# Side-chain changes in a minibinder against a VapC toxin

The target was a VapC family toxin from a type II toxin-antitoxin system of Myxococcia.

Target sequence: MKLLLDTHTLIWAATDVGRLGAEARAAIEDGTNEVLVSVVSAWEIAIKQSLGKLDLARPAEHWLPEVLRRTGFEVAELSLSSALHVRGLAWHHKDPFDRLLIAQALEQGYTIVSRDPAFEAYGVPLLRA

Starting binder, 81 residues: SSLSSSSIRALELVKNEKMNMDLEEFKDFKKSFLDDDDDDDDDDDDDDDDDDLLKLYERMKAAISDGFDLLIRMFSSSSSS

The two are predicted to dock like this:
Amino acid sequence: MKLLLDTHTLIWAATDVGRLGAEARAAIEDGTNEVLVSVVSAWEIAIKQSLGKLDLARPAEHWLPEVLRRTGFEVAELSLSSALHVRGLAWHHKDPFDRLLIAQALEQGYTIVSRDPAFEAYGVPLLRA
Amino acid sequence: SSLSSSSIRALELVKNEKMNMDLEEFKDFKKSFLDDDDDDDDDDDDDDDDDDLLKLYERMKAAISDGFDLLIRMFSSSSSS
Repeated sequence: MKLLLDTHTLIWAATDVGRLGAEARAAIEDGTNEVLVSVVSAWEIAIKQSLGKLDLARPAEHWLPEVLRRTGFEVAELSLSSALHVRGLAWHHKDPFDRLLIAQALEQGYTIVSRDPAFEAYGVPLLRA
Repeated sequence: SSLSSSSIRALELVKNEKMNMDLEEFKDFKKSFLDDDDDDDDDDDDDDDDDDLLKLYERMKAAISDGFDLLIRMFSSSSSS
């Protein structure tokens, strides 16, 4: 499977794996799965940390590259078609960054790993974190 | 590895849309992006509705722009001597 982590799942997988549900943790740790972090999540982390809404042990510009190196998680880039497709999504979920994740997952066939059940309304495969 | 030029253009499209967000649109964005996990923190005793919201709106736009620049640096080829 190709797993696309949402931002909270990424942080839990990197810093507090005990917060993950057993199924999500097993899937992330399964070497046959590709685990991807969207470039959109990297942006969300930088924004939230600068606003004081996200507390990390180090600045995002050092934290995230080290996490990727340590975990082997891959970066999922945002295509222009996904960025434009987000405008046509139904308004079941209003977080514009999560809507970008949905567009990426629909385009590329990713399974989203998230604790937020709102992703199900879009018909993307969802693995509960 | 570095981002493709296509991905950078896609990110610029998203950035420009968020930089052009008006204050009313920002209220919805804040509610879903920043306040997702804290519905129980509204106290009745604060009158910071317009002033605090406008300050956060301006900080958010700056954070979006600065975060975009950081993102580009984070994923660029960065071998400096």

The site ran from the target's W43 helix to its E77–R87 stretch and the loop around K94 and P96. All structures were computed, and each outcome came from comparing predictions rather than measurements. Below, changed residues are the binder's, and the residues they touch are the target's.

## L3->F/S7->P/K15->D/F68->P

In the starting design, the first parent sequence, L3 and S7 touched target E77, S7 hydrogen-bonded to the L78 backbone, and K15 and F68 rested on W43. The predicted effect was much weaker binding. No reliable pose emerged. Two prolines in helices were plausible culprits, though neither was tested alone.

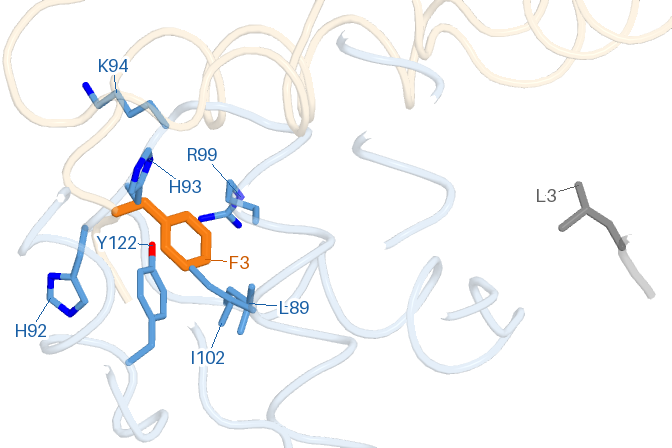
L3->F overlaid on the parent's pose, with the old side chain gray, the new one orange, and target residues including H92, H93 and K94 blue. The close-ups each come from a single predicted structure, whose polar contacts are dashed; a bond that most other predictions lack is treated as absent in the text.

## S7->T/F33->A/A63->N/I64->K

S7 lay against target E77 and L78, F33 against E44, I47, K48 and F97, A63 against I47 and L51, and I64 against W43 and I47. These changes were expected to weaken binding greatly. The mutant could not be placed with confidence, perhaps because so much nonpolar surface was removed around target I47.

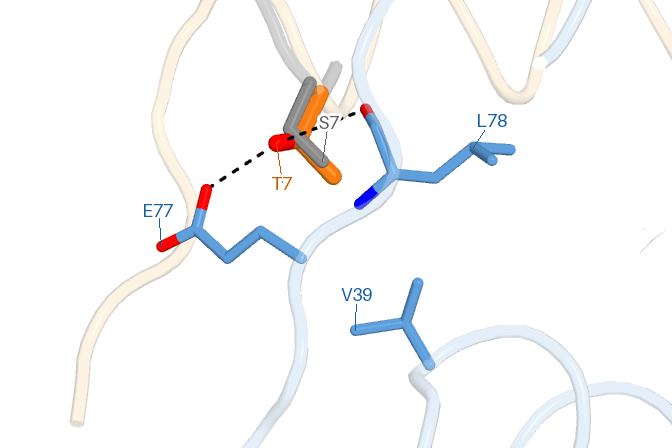
S7->T beside target V39, E77 and L78.

## K15->V/L70->K/L71->Y/R73->N

K15 touched target W43, L70 met E61, R73 grazed E61, and L71 sat against V39, A42 and W43. Against the parent sequence, the mutant was predicted to bind far more weakly. Its pose was uncertain. Tyrosine may have been too large for position 71, but the changes could not be separated.

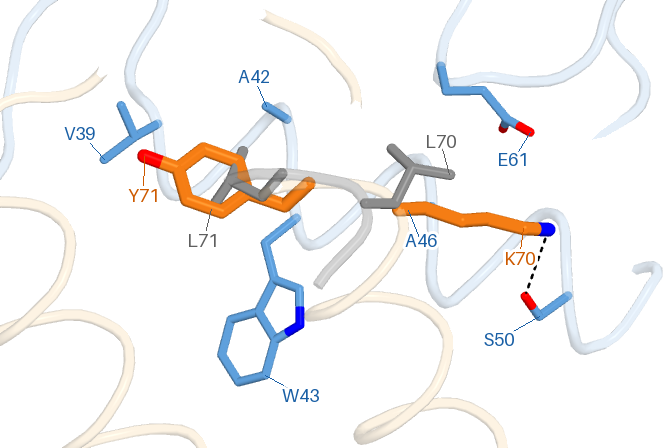
L71->Y and L70->K with target V39, A42, W43 and E61.

## L34->D

L34, in a binder loop, leaned on target L51 and K53. With this change, predicted binding worsened. D34 formed a salt bridge with K53 but left L51, and the neighbouring binder F33 lost its E44 contact and its hydrogen bond to K48. An exposed ion pair apparently did not repay those losses.

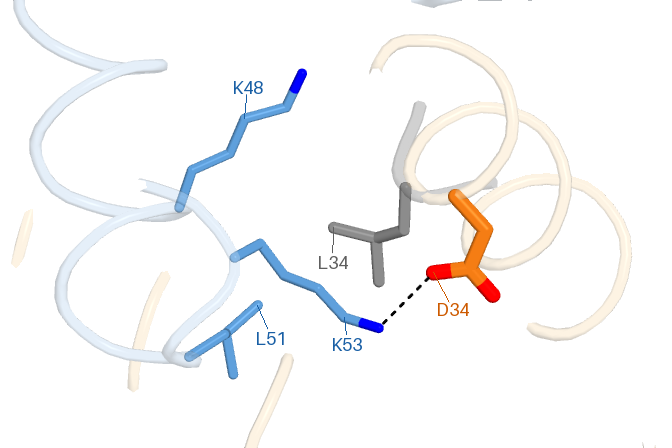
L34->D near target K48, L51 and K53.

## E17->F/R59->K/F68->E/L70->W

E17 formed a salt bridge with target R87, while R59 touched L51, F68 touched W43 and L70 touched E61. Carrying these changes, the binder was modelled to bind far worse than the parent sequence. No dependable pose resulted. Placing a charge beside the W43 ring was one possible cause among several.

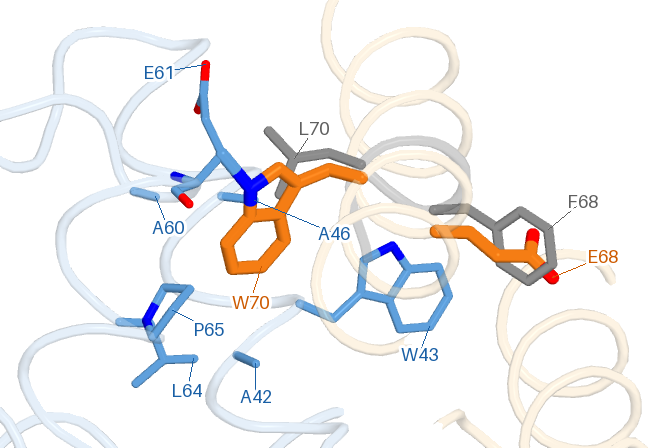
L70->W and F68->E with target W43, E61, L64 and P65.

## L11->E

L11, on the binder's first helix, nestled among target V39, W43 and L78. Predicted affinity fell sharply. This single change left no credible pose, probably because a carboxylate is costly to bury among nonpolar side chains.

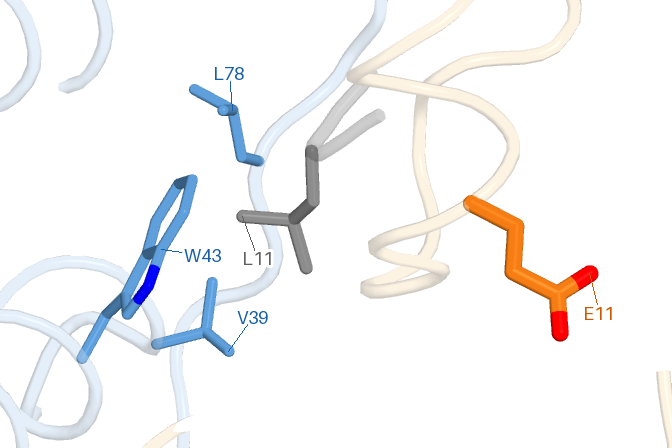
L11->E overlaid on the parent's pose, with target V39, W43 and L78.

## L13->I/S32->T/R59->Q/L70->K

L13 touched target L84, S32 hydrogen-bonded to the K94 and D95 backbone, R59 touched L51, and L70 touched E61. Predicted binding was neither stronger nor weaker, and the parent sequence stayed. T32 still contacted K94 and D95 without the hydrogen bonds, K70 stayed on E61, and I13 and Q59 only brushed the target. These positions seemed fairly tolerant.

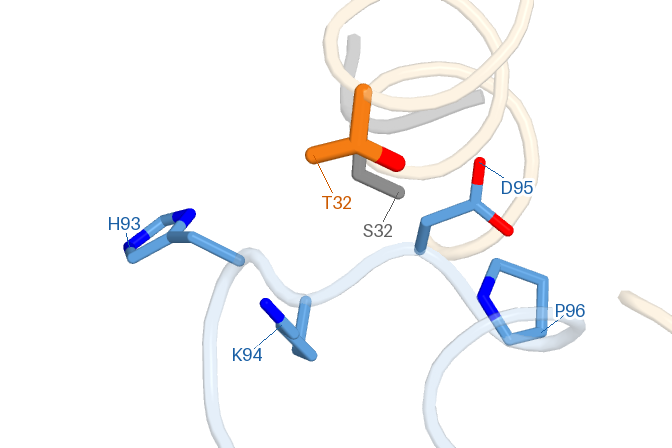
S32->T beside target H93, K94, D95 and P96.

## S32->A/F33->L/R59->M/A63->L

S32 lay on target K94 and D95, F33 spanned E44, I47, K48 and F97, and R59 and A63 met L51, with A63 also touching I47. The set was expected to make binding much weaker. A32 kept only D95, L33 only K48 and F97, and L63 only L51, which M59 hardly reached. Losing the broad aromatic ring at 33 was a plausible, unisolated cause.

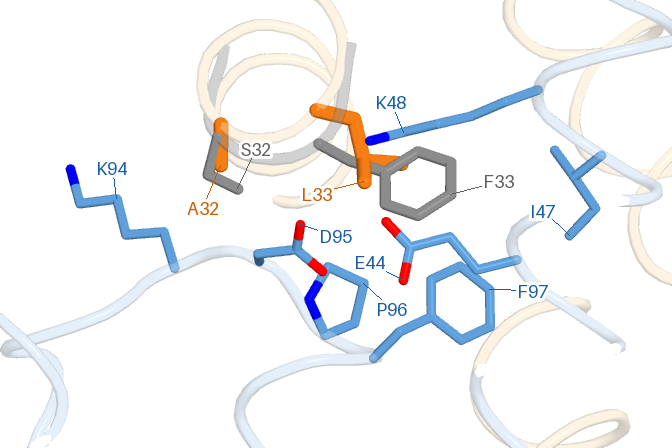
F33->L and S32->A with target E44, I47, K48, D95 and F97.

## L34->R

The original leucine contacted target L51 and K53. Relative to the parent sequence, the mutant's predicted binding was weaker. R34 found no lasting partner, and binder F33 again lost E44. Since both charges fared poorly here, leucine's nonpolar packing probably helped seat this loop.

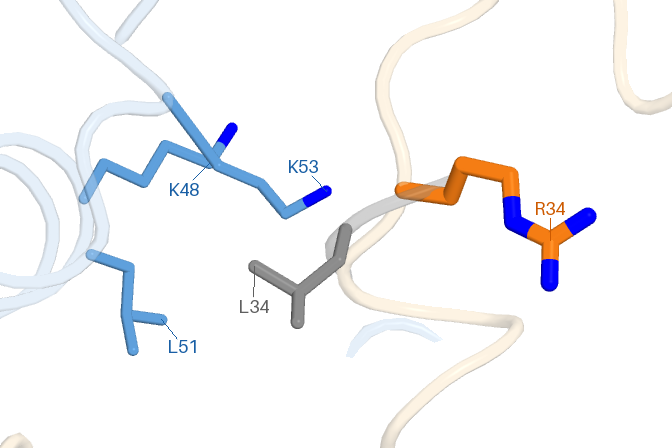
L34->R near target K48, L51 and K53.

## S7->R

S7 touched target E77 and hydrogen-bonded to the L78 backbone. Here, computed binding worsened. R7 gained a salt bridge with E77, but the L78 bond disappeared, as did binder S4's hydrogen bonds to E77. The long side chain seemed to disrupt a close-fitting polar network.

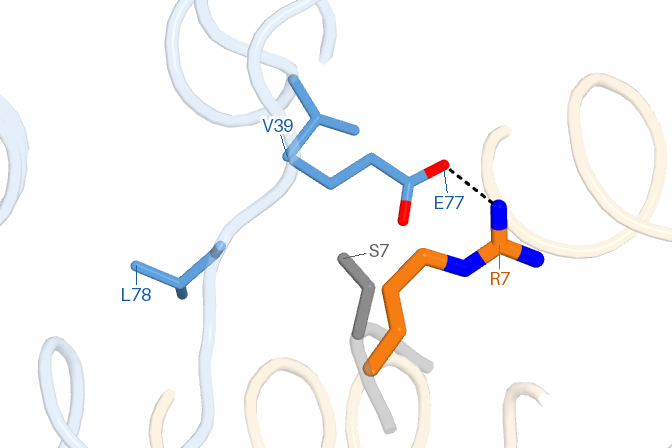
S7->R with target V39, E77 and L78.

## S7->T

The same serine, against target E77 and L78, became threonine. Carrying it, the binder was predicted to bind like the parent sequence, which was retained. T7 kept the L78 backbone bond, hydrogen-bonded to E77 and reached V39, while a few nearby contacts lapsed. A small hydroxyl side chain appeared sufficient, suggesting that the earlier mutant containing S7->T suffered from its other changes.

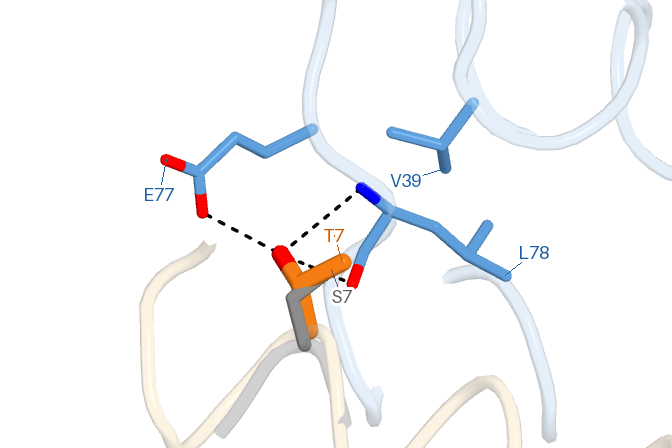
S7->T with target V39, E77 and L78.

## K18->L

K18, on the first helix, touched only target P96. Predicted affinity improved, and this mutant became the parent sequence. L18 contacted W43, P96 and F97, while binder V14 gained A83. Leucine probably suited this ring-lined patch better than a charged lysine did.

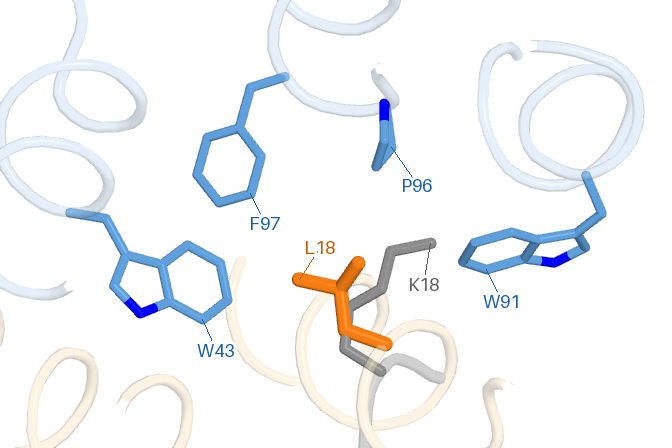
K18->L among target W43, W91, P96 and F97.

## S4->M/A10->V/F68->M/F75->Y

S4 hydrogen-bonded to target E77, A10 touched L78 and L80, F68 touched W43, and F75 touched A42 and V75. The computed effect was weaker binding. M4 lost the hydrogen bonds, V10 traded L80 for A83, and M68 stayed on W43. Y75 exchanged its nonpolar contacts for a hydrogen bond to E77. Binder L13 also lost A83 and L84, so the first helix may have shifted.

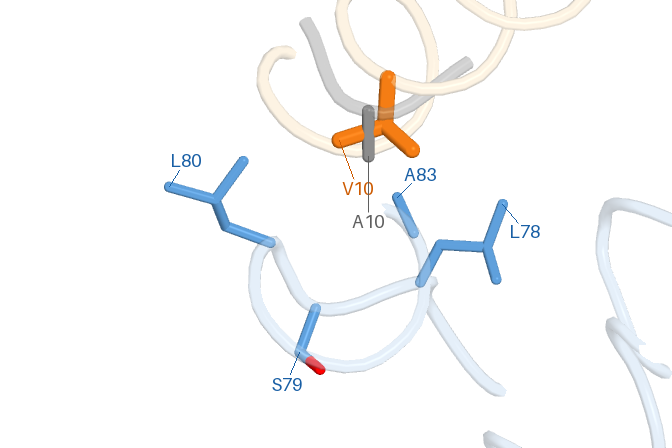
A10->V beside target L78, S79, L80 and A83.

## K31->R/S32->L/L56->E/S81->Q

Of these residues, only S32 steadily touched the target, lying on K94 and D95 and hydrogen-bonding to the D95 backbone. The changes were expected to tighten binding, and all four entered the parent sequence. L32 gave up the hydrogen bond but extended its packing to H93, while the other three stayed clear of the target. Binder V14 and E17 gained V86, although L18 lost W43 and L34 lost L51. L32 was the most direct candidate for the gain, but it was never tested alone.

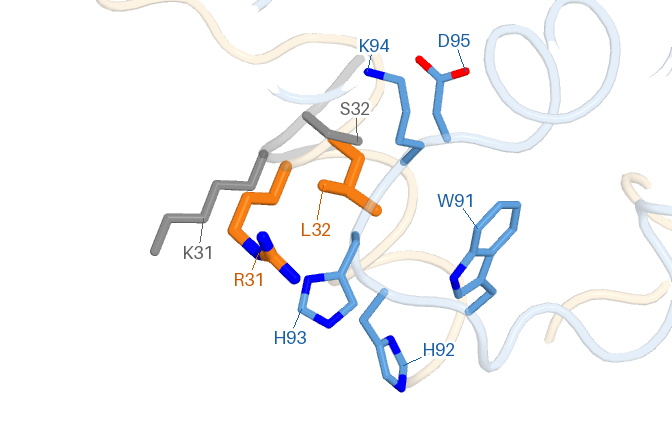
S32->L and K31->R near target H93, K94 and D95.

## L18->V/D36->E/F68->M/R73->A

L18 rested on target P96 and F97, D36 paired with K53, F68 touched W43, and R73 grazed E61. Compared with the parent sequence, the mutant was modelled to bind more weakly. E36 and M68 kept their partners, whereas V18 and A73 had none. Valine was probably too short to reach the patch that leucine covered, though the other changes may have contributed.

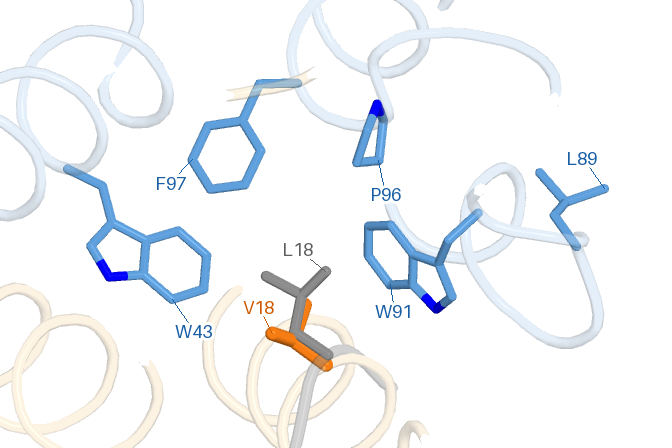
L18->V with target W43, P96 and F97.

## L11->H

L11 still sat among target V39, W43 and L78. With histidine there, predicted binding worsened greatly. H11 touched the same residues, so its contacts alone did not explain the drop. Elsewhere, binder S7 lost a hydrogen bond to E77, and V14 and E17 lost V86. As with glutamate, a polar group seemed ill suited to this hydrophobic spot.

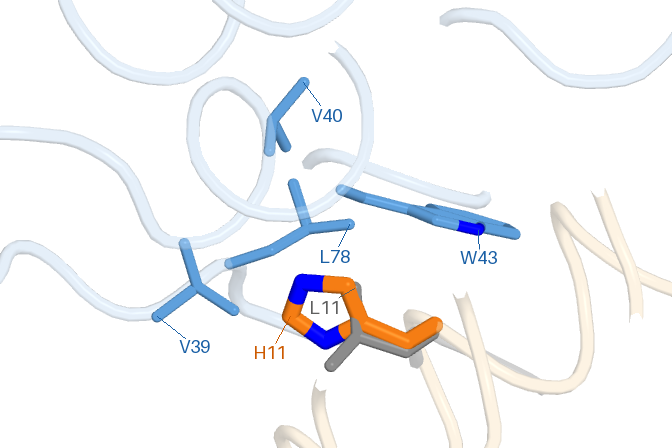
L11->H among target V39, V40, W43 and L78.

## S6->E

S6 only skimmed target L78 and L80. Predicted affinity was about unchanged, and the change was not kept. E6 lay against S79 and L80 and hydrogen-bonded to the L80 backbone, but binder L3 lost V39 and S7 lost its hydrogen bond to E77. Gains and losses may have cancelled.

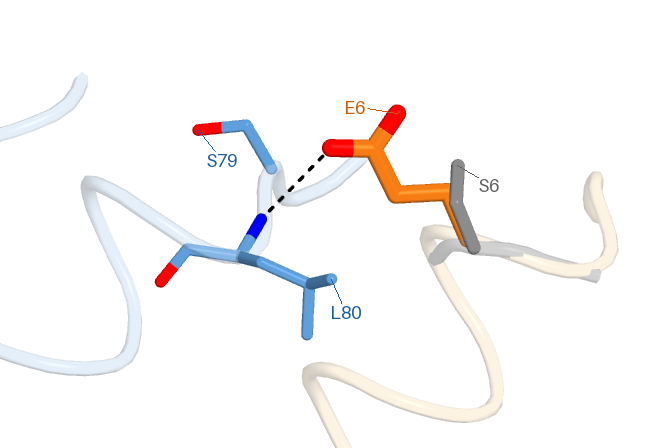
S6->E beside target S79 and L80.

## The final design and what the target wants

The best design carried K18->L/K31->R/S32->L/L56->E/S81->Q. It had a confidently modelled interface and was predicted to bind far better than the starting binder.

Final sequence: SSLSSSSIRALELVKNELMNMDLEEFKDFKRLFLDDDDDDDDDDDDDDDDDDLLKEYERMKAAISDGFDLLIRMFSSSSSQ

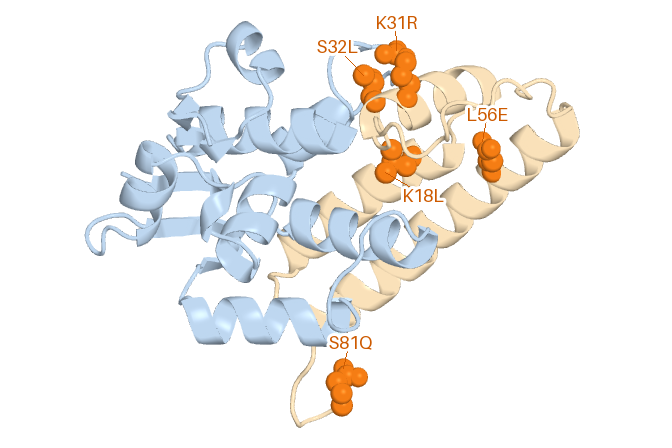
The final complex, with the target pale blue, the binder pale orange and the changed side chains as orange spheres.

The predictions favored hydrophobic coverage of target W43 and its surroundings. The clearest preferences were for leucine at binder position 11 against V39, W43 and L78, at 18 against P96 and F97, and at 34 beside K48 and K53. Binder V14, F33, I64, F68, L71 and F75 completed this nonpolar face, and L32 covered target H93 to D95, but none was tested individually.

At target E77 and L78, the predictions favored serine or threonine at binder position 7, with S4's hydrogen bonds intact. They disfavored polar residues at 11, either charge at 34, arginine at 7 and, less certainly, helix prolines or smaller side chains at 18 and 33. New salt bridges did not pay when they displaced existing packing or hydrogen bonds.